# Shaping a Minibinder for a GrpB Family Protein

Target, a GrpB family protein from Bacillales: MHVYELGSEEWNSNILLRDYLKKHPDTLQQYYQLKQKLVEKHHRDRVAYTNKKTPFITDIIQKAKNEINFR

Starting minibinder, 91 residues: SALLREFERRVRRIMSRALRRLARIARERDRGRARRLVRRVVRDFGRDARDLLADVRRRASAEIRRDIGLLVMIAAENVEDFIYLKIFPNQ

A model of the two together, with the target as the first chain:
């Protein structure tokens, strides 16, 4: 996946993430809390910040895909 | 709605422009120059996002405003992630 090339797949994942967080306010709150904790804890180490954030974001996107596909 | 899709396309354009500029900066070996160029991208992204959100506030329902606000937040995260993973990975 080319990071600088914003293709349909990456954009669609952003839309899925937005829609899931909108539907699930507790998850949105958890996301905000995670971001705040990681910024405070890893302000000098953004790779650690991203590595710990990524599983949470990936899980949300997969859940969003499952909700669409199994209806 | 047509209005929501219009604003989503604008977020996509703003985000894509920033990421394309950052991708070019990722090839820059001079740390000082790269930092200055990144600051310009961040400033321009922030201005474009603020202008978009002001336009949304004037023209759109509260629901669309929330939808676009969340999407702008996600776009900003992608821009920041690129900076710290691809341009300044040890800073």
């Amino acid at each position: 996946m080319h990071v600088y090339e914003l293709g349909s797949e990456e954009w669609n994942s952003n839309i899925l993430l937005r829609d899931y967080l909108k539907k699930h306010p507790d998850t949105l709150q958890q996301y905000y809390q995670l971001k705040q904790k990681l910024v405070e804890k890893h302000h000098r180490d953004r790779v650690a910040y991203t590595n710990k954030k990524t599983p949470f974001i990936t899980d949300i996107i997969q859940k969003a895909k499952n909700e669409i596909n199994f209806r | 709605s047509a209005l929501l899709r219009e604003f989503e396309r604008r977020v996509r354009r703003i985000m894509s422009r920033a990421l394309r500029r950052l991708a070019r900066i990722a090839r820059e070996r001079d740390r000082g120059r790269a930092r200055r160029l990144v600051r310009r991208v961040v400033r321009d992204f922030g201005r474009d996002a603020r202008d978009l959100l002001a336009d949304v506030r004037r023209r759109a329902s509260a629901e669309i405003r929330r939808d676009i606000g969340l999407l702008v937040m996600i776009a900003a995260e992608n821009v920041e992630d690129f900076i710290y993973l691809k341009i300044f990975p040890n800073q």

The target site is largely helical, mixing nonpolar residues such as Trp11 and Leu28 with positively charged Arg18, Lys22, Lys35, Arg46 and Lys53. The binder meets it with helices 1 and 3. All structures and outcomes here come from computational prediction and assessment of the interface, not from measurement. Each trial starts from, and is compared with, the best design so far.

## Helix 3 and neighbouring helix 2

Q: What happens when helix 3 receives R66F, D67E and D81N together?

A: Predicted binding is improved, and all three substitutions are carried forward. Binder Arg66 only grazes target Lys22, whereas Phe66 rests against both Lys22 and Leu28. The longer Glu67 keeps the salt bridge to target Lys22 and adds packing against Arg18. Binder Asn81 trades a salt bridge with target Lys53 for contact with Thr50. No single substitution can take the credit.

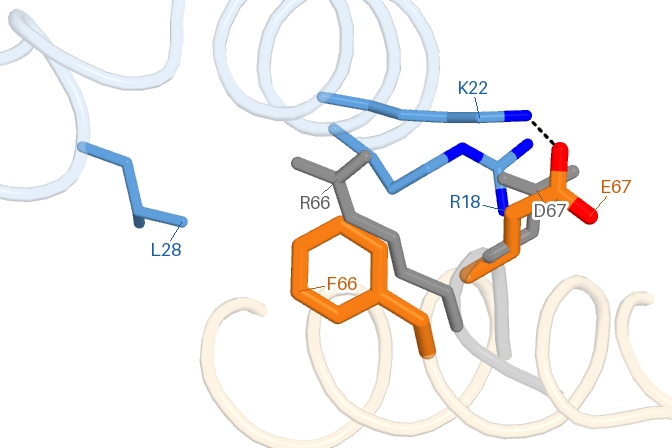
D67E and R66F are shown near target Arg18, Lys22 and Leu28, with old side chains gray, new ones orange and target residues blue. These views use one predicted model apiece and draw its polar contacts as dashes; the description keeps to bonds found in a majority of the models.

Q: What does L37E do in helix 2?

A: Predicted binding is essentially unchanged, so Leu37 stays. Neither side chain touches the target consistently, which probably explains why the added charge matters little.

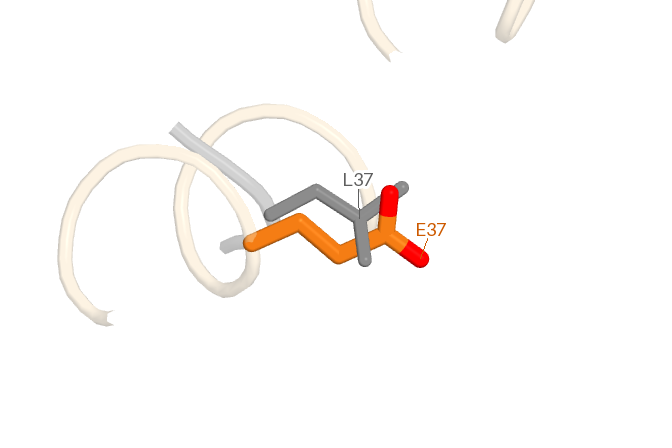
L37E has no target residue close enough to be drawn.

## Helix 1 beside target Arg18

Q: How does E8R fare?

A: Predicted binding is greatly reduced. Binder Glu8 forms a salt bridge with target Arg18, but the variant cannot be placed reliably, so its contacts are unknown. Repulsion between the two arginines is a plausible cause.

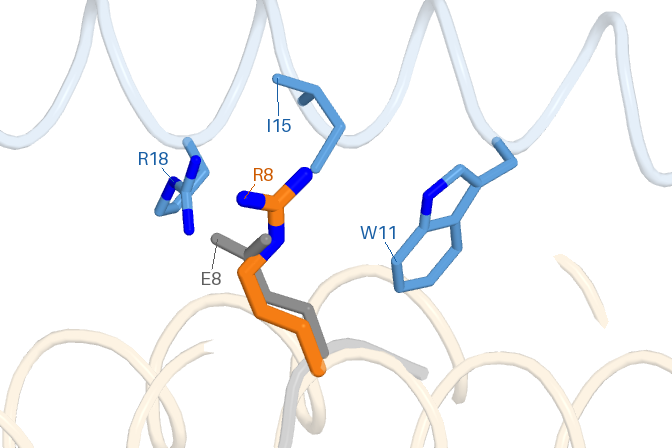
E8R is shown with target Trp11, Ile15 and Arg18.

Q: And E8Q at the same position?

A: This leaves predicted binding about the same, and Glu8 stays. Glutamine replaces the salt bridge to target Arg18 with a hydrogen bond, suggesting that a neutral polar partner is sufficient.

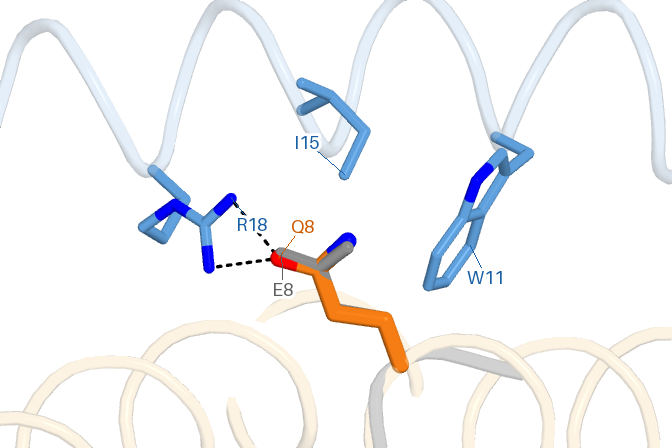
E8Q appears beside target Trp11, Ile15 and Arg18.

## Along the face of helix 3

Q: What follows from combining E67K, L71Y and E80W?

A: Predicted binding is sharply reduced, and the variant has no trustworthy placement. Beforehand, binder Glu67 pairs with target Lys22, Glu80 pairs with target Arg46, and Leu71 nestles among target Trp11, Asn14, Ile15 and Arg18. Charge reversal, a lost salt bridge and crowding by tyrosine could each contribute.

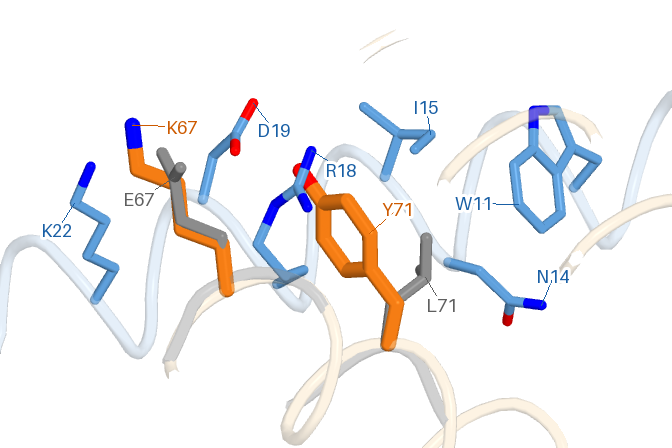
L71Y and E67K are overlaid on the earlier design's pose near target Trp11, Asn14, Arg18 and Lys22.

Q: What does E80W do alone?

A: Predicted binding is reduced, so Glu80 stays. Tryptophan gives up the salt bridge to target Arg46 without finding a steady contact, and binder Glu77 loses touch with target Tyr31. The triple substitution costs more, implying that E67K, L71Y or both add harm.

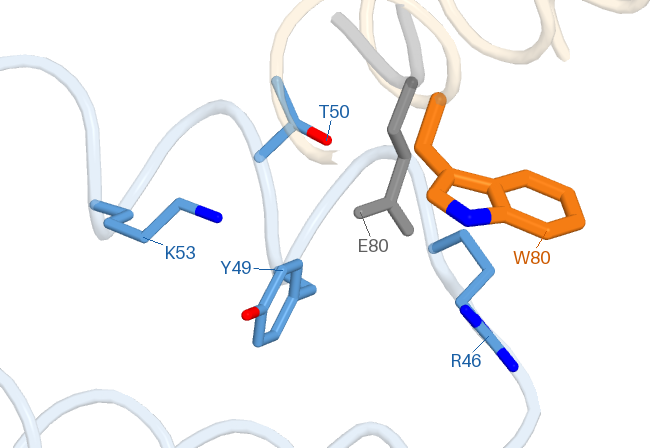
E80W is shown with target Arg46, Tyr49, Thr50 and Lys53.

## Around target Lys22 and Trp11

Q: How does F66L affect the design?

A: Predicted binding is effectively unchanged, and Phe66 stays. The smaller leucine loses contact with target Leu28 and only brushes Lys22, so the ring's packing appears dispensable.

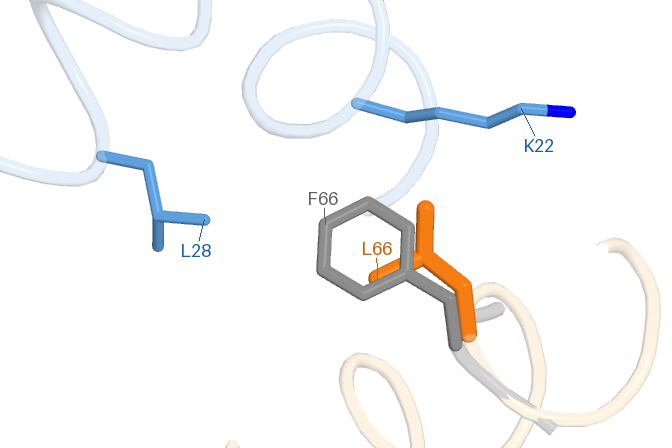
F66L appears near target Lys22 and Leu28.

Q: What comes of R12K in helix 1?

A: Predicted binding holds steady, and Arg12 stays. Lysine still lies against target Trp11 but lacks arginine's hydrogen bond to target Ser8, which seems to contribute little.

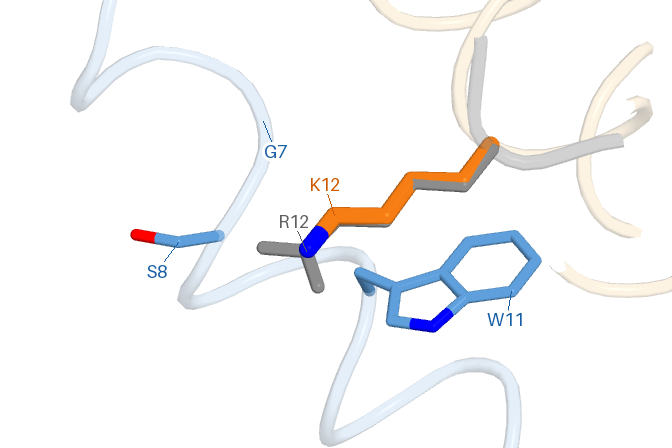
R12K is shown with target Gly7, Ser8 and Trp11.

Q: Back on helix 3, what about F66M?

A: Predicted binding is about unchanged, so methionine is not adopted. It keeps the packing against target Lys22 but not Leu28. Position 66 apparently accepts several nonpolar shapes.

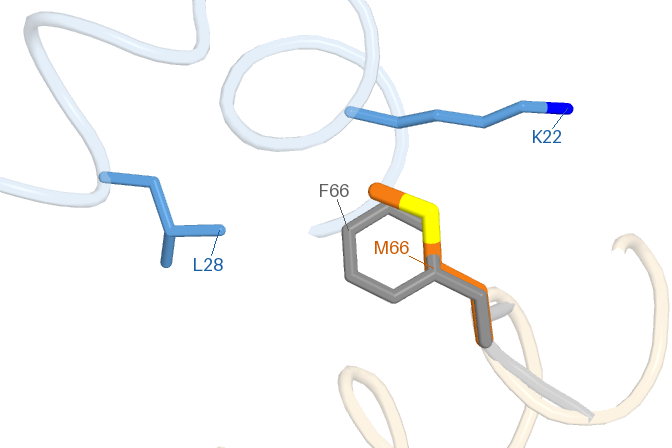
F66M appears beside target Lys22 and Leu28.

## Helix 3 opposite target Asn14, Arg18 and Thr50

Q: What is the effect of N78Q?

A: There is no clear change in predicted binding, and Asn78 stays. The longer glutamine loses the hydrogen bond to target Asn14 and only skims that residue and Glu10. The bond may be dispensable, or new helix 1 contacts with target Leu6 may compensate.

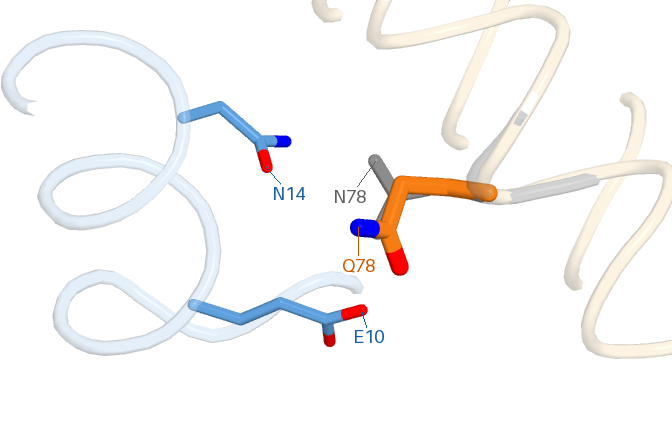
N78Q is shown with target Glu10 and Asn14.

Q: What happens when E67D restores the starting residue?

A: Predicted binding is essentially unchanged, and Glu67 stays. Either acid pairs with target Lys22 and touches Arg18. The extra length of glutamate therefore seems unnecessary for the first trial's gain.

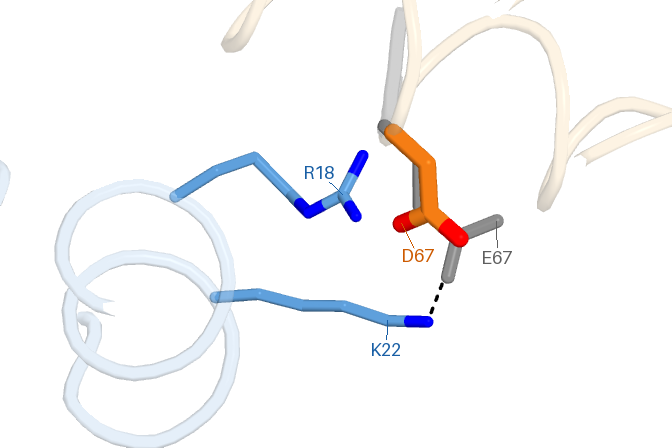
E67D appears with target Arg18 and Lys22.

Q: How does L85I fare, near the binder's C-terminus?

A: It leaves predicted binding much as it is, so Leu85 stays. Both isomers rest against target Thr50, which seems indifferent to where the side chain branches.

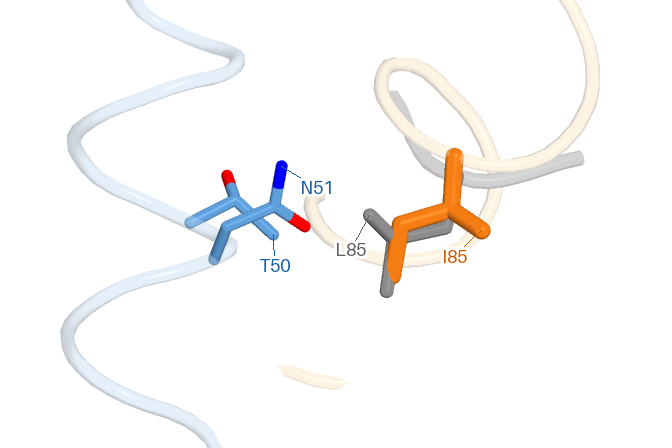
L85I is shown near target Thr50 and Asn51.

## Helix 1 near the target's N-terminus

Q: What does R20H do?

A: Predicted binding is roughly unchanged, and Arg20 stays. Both side chains touch target Val3, a nonpolar contact unlikely to need arginine's charge.

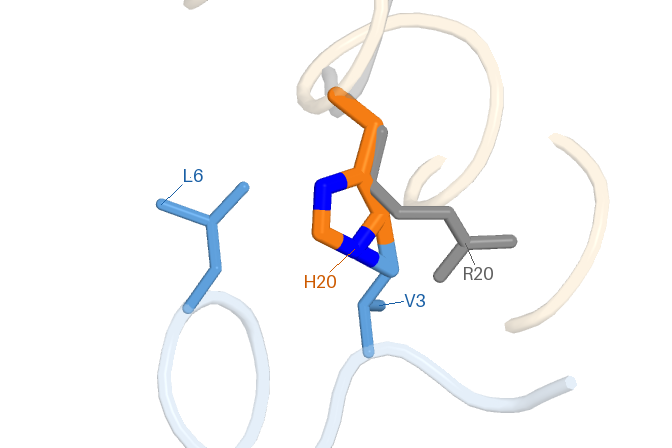
R20H appears beside target Val3 and Leu6.

## The middle and start of helix 3

Q: What is the result of I74F?

A: Predicted binding is improved, and Phe74 joins the best design so far. Isoleucine touches target Asn14, Leu17 and Arg18. Phenylalanine gives up Arg18 but reaches target Leu21, Tyr31 and Ile57, probably filling a nonpolar pocket more completely. Nearby, binder Glu67 exchanges its backbone hydrogen bond to target Arg18 for a salt bridge, while approaching the target's similarly charged Asp19.

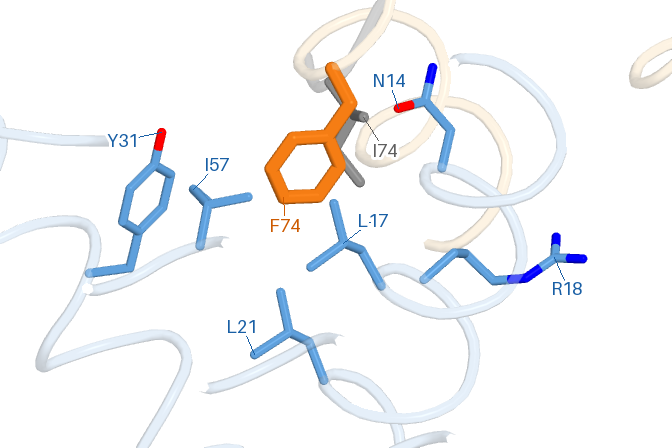
I74F is shown among target Asn14, Leu17, Arg18, Leu21, Tyr31 and Ile57.

Q: How does the charge reversal E63R turn out?

A: Predicted binding remains about the same, so Glu63 stays. Glutamate makes only glancing contact with target Lys22, and arginine puts a positive charge near that lysine. Flexible side chains at the interface's edge may accommodate this cheaply.

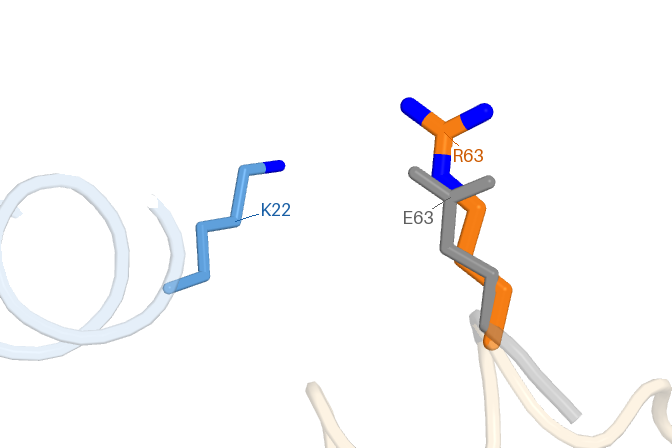
E63R appears near target Lys22.

Q: What happens with F74V?

A: Predicted binding is reduced, and Phe74 is retained. Valine still touches target Asn14 and Leu17 but falls short of Leu21, Tyr31 and Ile57. Both smaller residues, isoleucine and valine, trail phenylalanine, supporting the idea that filling this pocket matters.

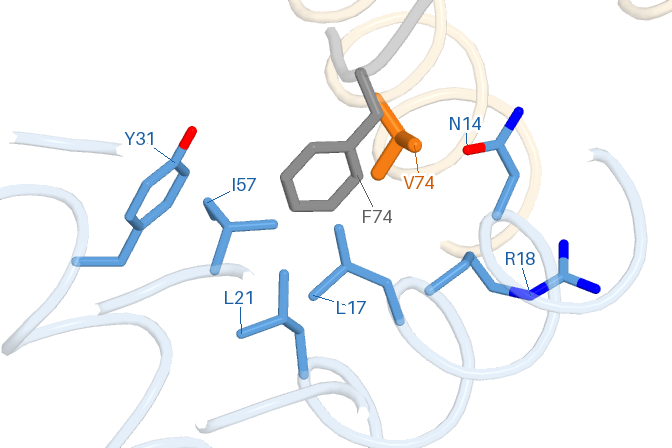
F74V is shown among target Asn14, Leu17, Arg18, Leu21, Tyr31 and Ile57.

## Around target Leu6, Trp11 and Asn14

Q: What do R12F, R20W and N78Q do together?

A: Predicted binding is essentially unchanged, and none is kept. Binder Phe12 retains contact with target Trp11 but loses the hydrogen bond to Ser8. Binder Trp20 leans on target Leu6, which arginine hardly reaches. This time Gln78 preserves asparagine's contacts with target Glu10 and Asn14. The substitutions may each be neutral or may offset one another.

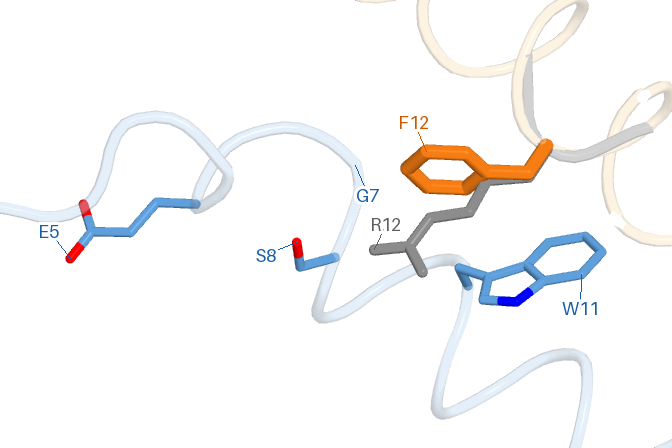
R12F appears with target Glu5, Gly7, Ser8 and Trp11.

## The whole interface

The best design overall carries R66F, D67E, I74F and D81N. Its interface is modelled with confidence, and predicted binding is greatly improved over the start.

Final sequence: SALLREFERRVRRIMSRALRRLARIARERDRGRARRLVRRVVRDFGRDARDLLADVRRRASAEIRFEIGLLVMFAAENVENFIYLKIFPNQ

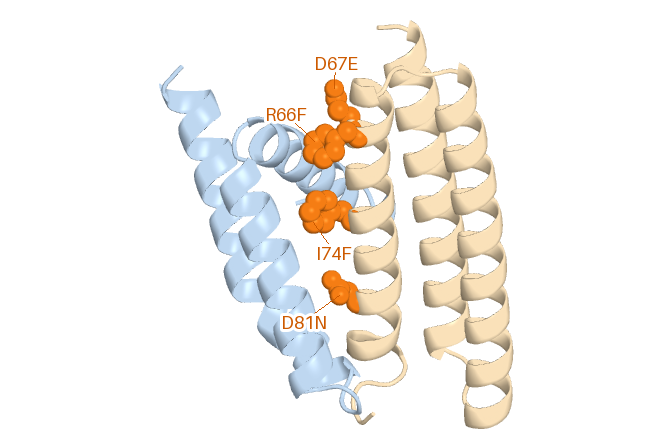
The final complex shows the target in pale blue, the binder in pale orange and the side chains that differ from the start as orange spheres.

The predictions favor a nonpolar core on helix 3, with a large ring such as phenylalanine at position 74 reaching target Leu21, Tyr31 and Ile57. Binder Leu70, Leu71 and Met73 pack alongside it, while Val11, Arg12 and Met15 on helix 1 cover target Trp11.

Around this core, the predictions favor partners for the target's positive charges: glutamate or glutamine at binder position 8 for Arg18, either acid at 67 for Lys22, and glutamate at 80 for Arg46. Binder Glu77 pairs with target Lys35 and Lys53, though no trial varies it. Binder positions 12, 20, 37, 63, 66, 78 and 85 tolerate the alternatives tried. The choices to avoid, by these predictions, are arginine at 8, tryptophan at 80, a small side chain at 74, and the combination of E67K, L71Y and E80W.